The surface this binder covered was a patch on a bacterial endonuclease, built from the exposed face of one helix, the loop that follows it, a neighboring strand and a few residues from a more distant loop. It offered three things at once: acidic side chains at one end of the helix, greasy ones further along it, and a rim of polar and aromatic residues in the loops. The binder was an antibody Fv, with chains VH and VL. Both the structures and the rankings described here came from computation, not from measurement at the bench, so whether any of these designs truly binds is unknown.

Target sequence: MPFHVYILRSESTNRFYIGQTQDLEERLVYHNANYSKSLRNRGPWHLVYKQGYSTRVEAVRRERQIKSWKDRDMIERLVRASR
Starting binder sequence: VH: EVQLVESGGGLVRPGRSLRLSCTVSGFTSSINNISWVRQAPGKGLEWISFIFYSRSRGTKEYAASVKGRFTISRDDSKNIAYLQMNSLKTEDTAVYYCTRESYIIYRGVVIIFMDVWGQGTTVTVSS VL: DIQMTQSPSSLSASVGDRVTITCRTSQDIFKYLAWYQQKPGKAPKLLIFDASRLQTGVPSRFSGSGSGTVFTLTISSLQPEDFAAYYCQQNYSPKRTFGQGTRLEIK

Structure prediction before any mutation:
């Protein structure tokens, strides 16, 4: 399962960030080292959910699905259920 | 295991250039963060630059004291990081250390630290 | 840039003493703080990362605490090999600034 959808929670703002990647470890380090301008100074970012997929198309589809909820409570339920 | 060795230090006159090397040996991950930290005689540690490199991303940062004069780079095929130091000043006299930033991921949290240090190379800038 | 201020700048202590060094930051860095020890003529050595996690091989007499803007390094019973300089460092900002250092000398 080389592709992942992931959800980060900001410790400073308590907001969620949803993304997909082919290299989750690299992406987590990049975000938390404050290299990303879009996430800079809004960290620390904690990984709270991940799901693996065989293809990028599947991962992108899932990412879009989760973003389409626009509903914090649904995201929190997903995160709790994945524990 | 992972070792860092600096080289290229020496005595130079102000206004000249010098290139330091940091050779990395042992295991390396797809994520390699090398920093340069210097220490002037009798003074504390000063972070001066880092280079972050991964398969998909790269970035560099510099301290204000060296920005525009120093350039950090790397050659991944040789596992060497470089610090090109131009327009040297007497204030640049120091021991220069390279260090590796490492990380762990613990319960979804990324923790960053500098766990491996070279022994340093001395740069003296004087008339 | 995030400013890191250590106190005291120097202190003298005896073997067996309990010693505390404080690091204050100009902004919230959460727990992204490390402590280093440096003996004369040697490279720095990591003692503590993530504010309170002990690096492998560091004696348990060293401990770290704090979060946000105030952090402490404590040596519970000072040993002869602990006379050194100590530095805090933040790893929250890309510019990984160090404190000015604390020199610990034998009385």
């Amino acid at each position: 399962m080389p592709f992942h959808v992931y959800i980060l929670r900001s410790e400073s703002t308590n907001r969620f960030y949803i993304g997909q990647t082919q290299d989750l470890e690299e992406r987590l380090v990049y975000h938390n080292a404050n290299y990303s301008k879009s996430l800079r100074n809004r960290g620390p970012w904690h990984l709270v959910y991940k799901q693996g997929y065989s293809t990028r198309v599947e991962a992108v589809r899932r990412e879009r699905q989760i973003k389409s909820w626009k509903d914090r409570d649904m995201i929190e339920r997903l995160v709790r259920a994945s524990r | 295991e992972v070792q860092l060795v600096e080289s290229g230090g020496g005595l130079v006159r102000p206004g000249r250039s010098l290139r330091l090397s940091c050779t990395v040996s042992g295991f390396t991950s797809s994520i390699n963060n090398i920093s340069w930290v210097r220490q002037a005689p009798g003074k504390g540690l000063e972070w001066i630059s880092f280079i972050f490199y991964s398969r998909s991303r790269g970035t560099k940062e510099y301290a204000a004291s060296v920005k525009g004069r120093f350039t950090i780079s790397r050659d991944d095929s040789k596992n060497i990081a470089y610090l090109q130091m131009n327009s040297l000043k007497t204030e640049d006299t120091a021991v220069y250390y390279c260090t590796r930033e490492s990380y762990i991921i613990y319960r979804g949290v990324v923790i960053i630290f500098m766990d491996v240090w070279g022994q340093g190379t001395t740069v003296t800038v004087s008339s | 840039d995030i400013q890191m201020t250590q106190s005291p700048s120097s202190l003298s202590a005896s073997v067996g003493d309990r010693v505390t060094i404080t690091c204050r930051t100009s902004q919230d860095i959460f727990k992204y703080l490390a402590w280093y020890q440096q003996k004369p003529g040697k490279a720095p050595k990591l003692l503590i990362f993530d504010a309170s996690r002990l690096q492998t091989g560091v004696p348990s007499r060293f401990s770290g605490s704090g979060s946000g803007t105030v952090f402490t390094l404590t040596i519970s019973s000072l040993q002869p090999e602990d006379f050194a300089a100590y530095y805090c460092q933040q790893n929250y900002s890309p510019k990984r600034t160090f404190g000015q250092g604390t020199r610990l000398e034998i009385k």

Residues were counted straight along each chain, not by an antibody numbering scheme. In the starting model, VH did most of the work. Its I31 and Y103 met the target's E25, E26 and V29; F50 and F52 lay against the target's Y30 and Y35; S54 and S56 hydrogen-bonded to the target's E26. V109, V110 and I112 ran along the target's H46, L28, V29, N32 and A33, and G108 paired backbone to backbone with L47 of the target. VL closed the other edge: F30 and Y32 sat on the target's P44, while Y92 and P94 met its N34. Each variant below was compared with the working design, meaning the best design up to that point.

With VH F50M + VH V109H + VL Y92S + VL R96I, binding was predicted to go down. F50 had rested on the target's Y35, V109 on its H46, and Y92 had hydrogen-bonded around N34 and G43; R96 had made only slight contact. None of the four replacements could be placed reliably in the model. Serine is much smaller than tyrosine, so lost reach at VL 92 may have contributed, but the edits cannot be separated. The working design stayed as it was.

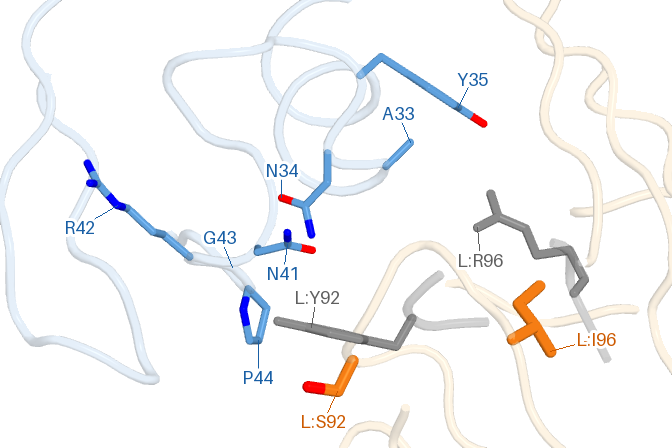
Close-up of VL Y92S and VL R96I near the target's A33, Y35, G43 and P44, with old side chains in gray, new ones in orange and target residues in blue. Each close-up shows one of several predicted models, with close polar atoms joined by dashes; a bond that most other predictions lack is treated as absent in the text.

For binding to the target, VL Y92I was predicted to be neutral. Y92 had made a backbone hydrogen bond to the target's N34, and its side chain had bonded to the backbone of G43. I92 packed against the target's P44 instead. A greasy contact with proline probably made up for the lost polar ones. The edit was not carried forward.

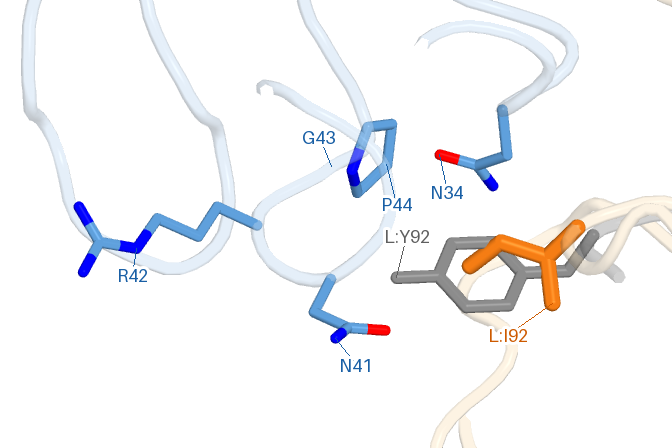
Close-up of VL Y92I, with the target's N34, G43 and P44 among the residues drawn.

VH F50L seemed, by prediction, to leave affinity intact. F50 had packed on the target's Y35, and L50 only grazed it. Nearby, VL P94 picked up contact with that same Y35, while VH S54 gave up its packing on E26 of the target. Leucine is smaller than phenylalanine but still hydrophobic, which may be why so little changed. The working design kept F50.

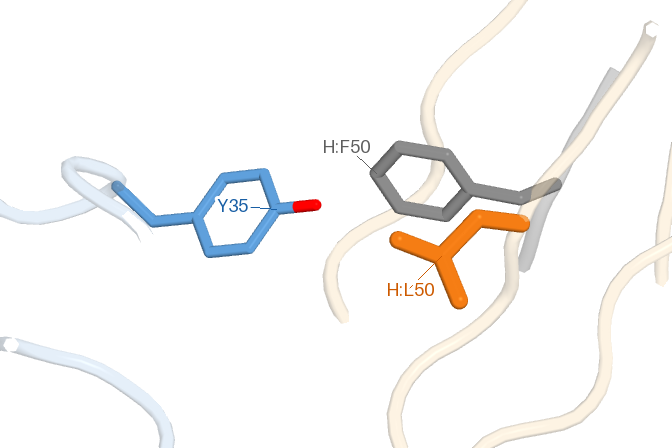
Close-up of VH F50L beside the target's Y35.

Once VL F30I + VL R96M was introduced, the binder was predicted to become weaker. F30 had been in contact with the target's E11, S12 and P44, whereas R96 had merely brushed A33 and Y35. Neither new side chain settled into a dependable position. Isoleucine lacks the flat aromatic ring of phenylalanine, a plausible part of the loss, though R96M came with it. Both edits were dropped.

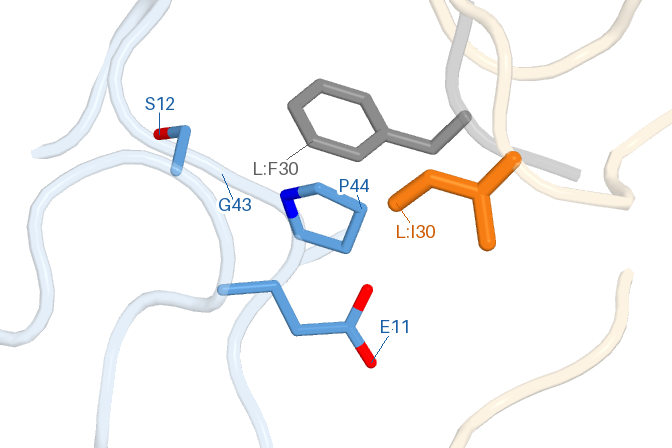
Close-up of VL F30I, with the target's E11, S12 and P44 among the residues drawn.

Grafting VH S30G + VH Y103V + VL F30G + VL Y92G onto the working design was predicted to loosen its grip on the target by a large margin. S30 had contributed little, near the target's D23. Y103 had hydrogen-bonded to E25 and packed on E25 and V29, F30 had covered E11, S12 and P44, and Y92 had bonded around N34 and G43. The model could not place any of the replacements with confidence. Glycine has no side chain to offer and valine has no hydroxyl, so several contacts were probably surrendered together. The working design was unchanged.

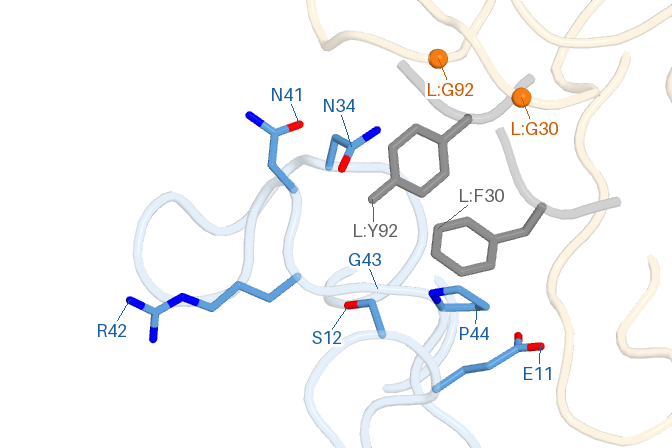
Close-up of VL Y92G and VL F30G, with the target's E11, S12, N34, G43 and P44 among the residues drawn.

The outcome of VL Y32R was a predicted gain in binding to the target. Y32 had packed on the target's P44; R32 hydrogen-bonded to the target's N32 instead. The neighboring VL R96 also formed a hydrogen bond to the backbone of A33 on the target. Arginine is long and polar, which suits an asparagine partner and may explain the gain. This was a single edit, so the improvement belongs to it, and R32 joined the working design.

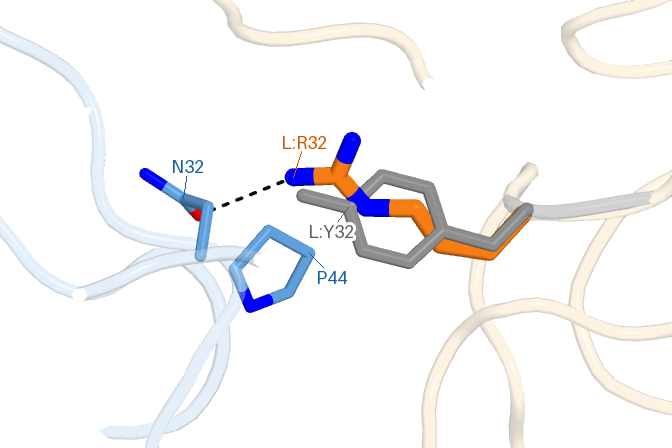
Close-up of VL Y32R with the target's N32 and P44.

With VH V109T, binding was predicted to go up. V109 had only packed on the target's H46. T109 kept that contact and added hydrogen bonds to the target's N32 and to the backbone of W45, while VH S56 regained a bond to E26. Threonine is close to valine in size but carries a hydroxyl, so it could plausibly add polar contacts without giving up the packing. T109 was carried forward.

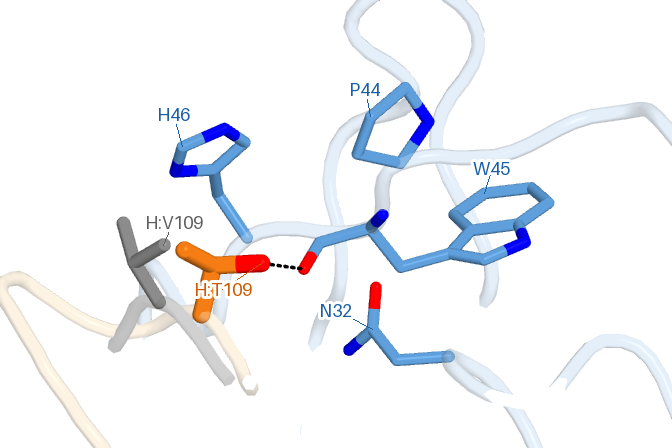
Close-up of VH V109T with the target's N32, W45 and H46 among the residues drawn.

For binding to the target, VL Y92I, now tried on a working design with R32 and T109, was predicted to be detrimental. In this setting Y92 had more to lose: its side chain bonded to the backbone of both N41 and G43 and packed on N41, G43 and P44 of the target. I92 kept only the packing on P44, and its backbone bond moved from N34 to Y35. Elsewhere, VH N33 lost a hydrogen bond to Y35, VH E61 a salt bridge with R40, and VH T109 its bond to the target's N32. Isoleucine cannot replace the polar contacts of a tyrosine side chain, and here that probably mattered more. Y92 stayed.

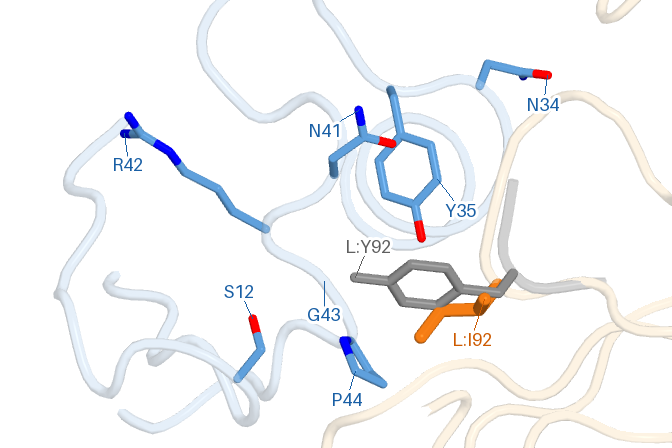
Close-up of VL Y92I, with the target's N34, Y35, N41, G43 and P44 among the residues drawn.

VL F30Y + VL S93D seemed, by prediction, to diminish affinity. Y30 touched the same target residues as F30 had, E11, S12 and P44, and D93 made no more than a faint contact with N41. The visible change lay elsewhere: VH R57 lost its salt bridge with the target's E26. Losing a pair of opposite charges could account for the drop, but the contacts do not show which edit caused it. Neither was kept.

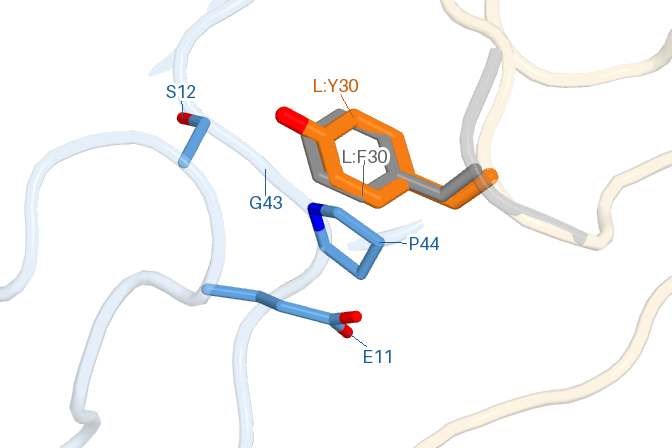
Close-up of VL F30Y, with the target's E11, S12 and P44 among the residues drawn.

Once VH F50N + VH I112F + VL Y92I + VL P94A was introduced, the binder was predicted to become tighter. N50 hydrogen-bonded to the target's Y35, where F50 had packed. F112 reached V29, N32 and A33, where I112 had met only A33. I92 held the backbone bond to N34 and packed on P44, though the side-chain bonds of Y92 were gone, and A94 moved from N34 and R40 to Y35. VL R96 lost its bond to the backbone of A33. The larger aromatic ring at VH 112 probably covered more of the greasy helix, but the four edits arrived together and the credit cannot be divided. All four entered the working design.

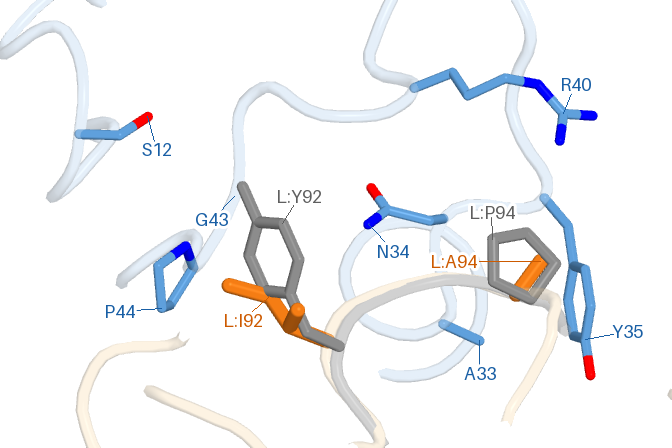
Close-up of VL Y92I and VL P94A, with the target's A33, N34, Y35, R40 and P44 among the residues drawn.

Grafting VL F30L onto the working design was predicted to loosen its grip on the target. L30 still packed on the target's E11 and P44 but lost S12. Across the interface, VH R57 lost its salt bridge with E26, and VH T109 its bond to the backbone of W45; VH F52 gained contact with A33. Leucine has no aromatic ring and fills less space, which probably left this corner less well covered. F30 stayed.

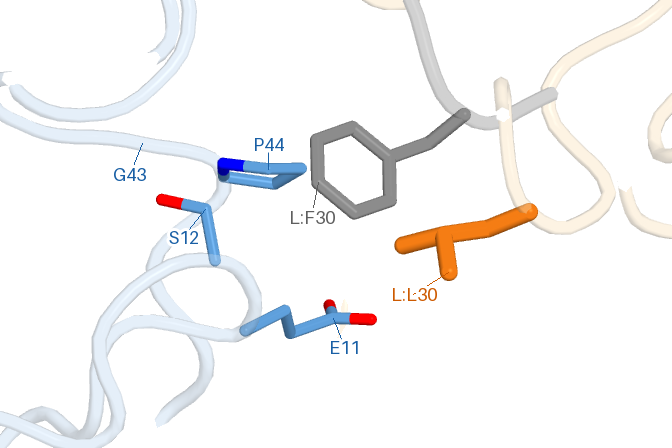
Close-up of VL F30L, with the target's E11, S12 and P44 among the residues drawn.

The outcome of VH N32Q + VH N33I was a predicted gain in binding to the target. Neither position did much directly: N32 and Q32 had no steady contact with the target, and N33 had only skimmed Y35, a touch that I33 lost. Around them, VH F52 gained A33 and VH T59 a hydrogen bond to Y30, while VH E61 lost its salt bridge with R40 and VH K67 came near the like-charged K37. An indirect effect on neighboring residues is possible, but the contacts do not settle it. Both edits were carried forward.

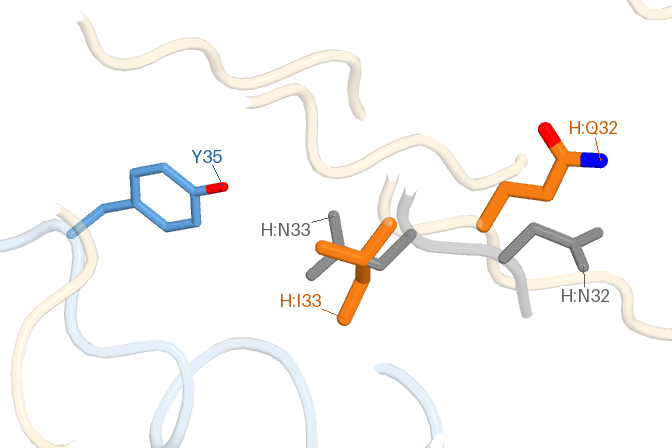
Close-up of VH N33I and VH N32Q near the target's Y35.

With VH F52W + VL S93T, binding was predicted to go sharply down. On paper W52 lost nothing, keeping V29, Y30, A33 and Y35 and adding E26, and T93 made only light contacts, as S93 had. Nearby, however, VH N50 lost its packing on Y35 and VH T59 its bond to Y30. Tryptophan is bulkier than phenylalanine and may have crowded its neighbors, though the contacts alone do not explain so large a fall. The working design kept F52 and S93.

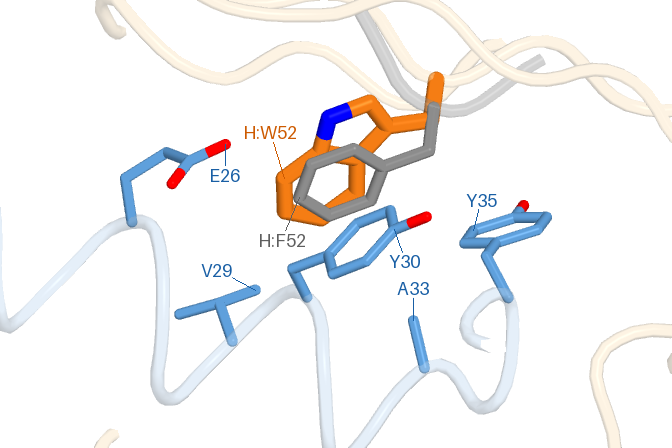
Close-up of VH F52W with the target's E26, V29, Y30, A33 and Y35.

For binding to the target, VH N50Y + VH S56N was predicted to be detrimental. N50 had hydrogen-bonded to the target's Y35 and packed on it; Y50 only grazed A33. N56 did gain a hydrogen bond to E26, but VH T59 lost its bond to Y30 and VH T109 its bond to the target's N32. The larger tyrosine probably fitted less well than asparagine beside Y35, although S56N was present too. Neither edit was kept.

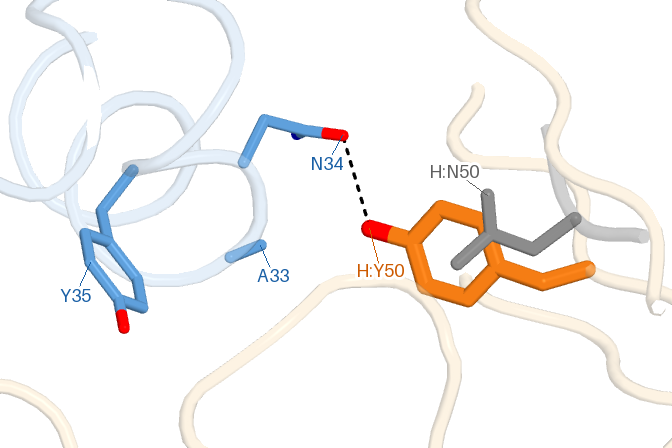
Close-up of VH N50Y with the target's A33, N34 and Y35.

VH N50P + VH G108N + VL F30Y + VL A94I seemed, by prediction, to diminish affinity. P50 barely reached the target's Y35 and lost the hydrogen bond of N50. N108 kept the backbone pairing with L47 and added packing there, and Y30 matched the contacts of F30. I94 touched N34, Y35 and R40 but lost the backbone pairing of A94 with A33 and N34. Proline has no polar side chain to replace that of asparagine, a likely cost, but the share of each edit is unknown. The working design stood.

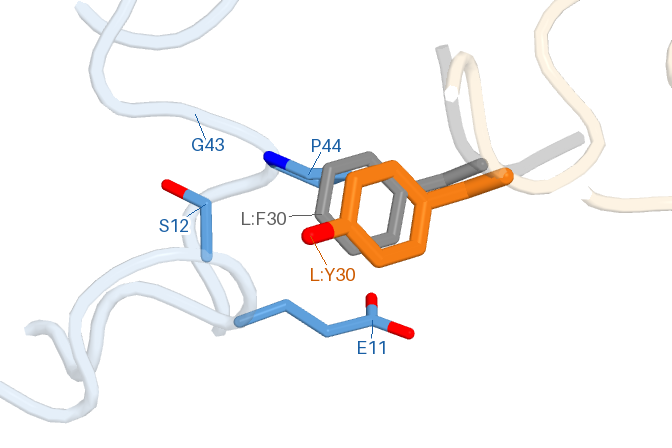
Close-up of VL F30Y, with the target's E11, S12 and P44 among the residues drawn.

The best design overall was therefore the one completed by VH N32Q + VH N33I. It also carried VH F50N, VH V109T, VH I112F, VL Y32R, VL Y92I and VL P94A, and its predicted improvement over the start was large.

Best design sequence: VH: EVQLVESGGGLVRPGRSLRLSCTVSGFTSSIQIISWVRQAPGKGLEWISNIFYSRSRGTKEYAASVKGRFTISRDDSKNIAYLQMNSLKTEDTAVYYCTRESYIIYRGTVIFFMDVWGQGTTVTVSS VL: DIQMTQSPSSLSASVGDRVTITCRTSQDIFKRLAWYQQKPGKAPKLLIFDASRLQTGVPSRFSGSGSGTVFTLTISSLQPEDFAAYYCQQNISAKRTFGQGTRLEIK

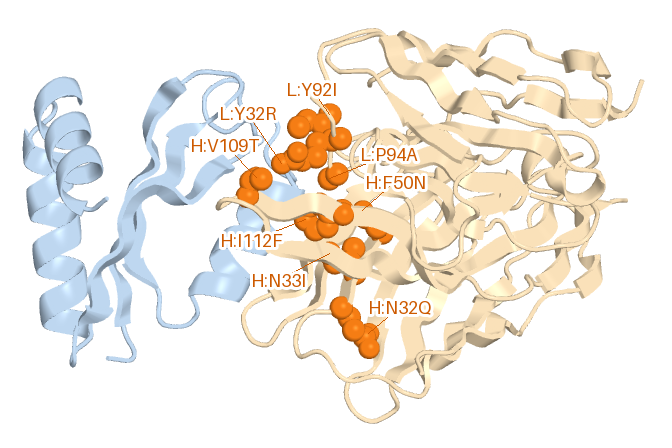
The whole final complex, with the target in pale blue, the binder in pale orange and the side chains that differ from the start shown as orange spheres.

What did this target want from a binder? Along the helix, the predictions favored hydrophobic side chains from VH: F52, V110 and F112 over V29 and A33, with F52 better left as phenylalanine than enlarged to tryptophan, as far as a paired edit can show. At the acidic end, E25 and E26 suited hydrogen-bonding or positively charged partners, namely Y103, S54 and R57. Beside the strand, T109 was the clearest lesson, since a small side chain that both packs and hydrogen-bonds won on its own, next to the backbone pairing of G108 with L47.

At Y35, asparagine at VH 50 served the best design, while methionine, tyrosine and proline appeared only in losing combinations and leucine alone changed nothing. On the VL side, the predictions favored an aromatic F30 against E11, S12 and P44: leucine lost on its own, and isoleucine, glycine and tyrosine lost in company. R32 helped when tested alone, although in the final model it packed on P44 and no longer showed its bond to the target's N32. VL 92 depended on its surroundings, with isoleucine neutral, then harmful, then part of a winning set.

The predictions advise against stripping contact residues down to glycine, and against judging an edit by its contact count alone. The salt bridge from VH E61 to R40 vanished in one winning variant and appeared in losing ones, so it was a poor guide.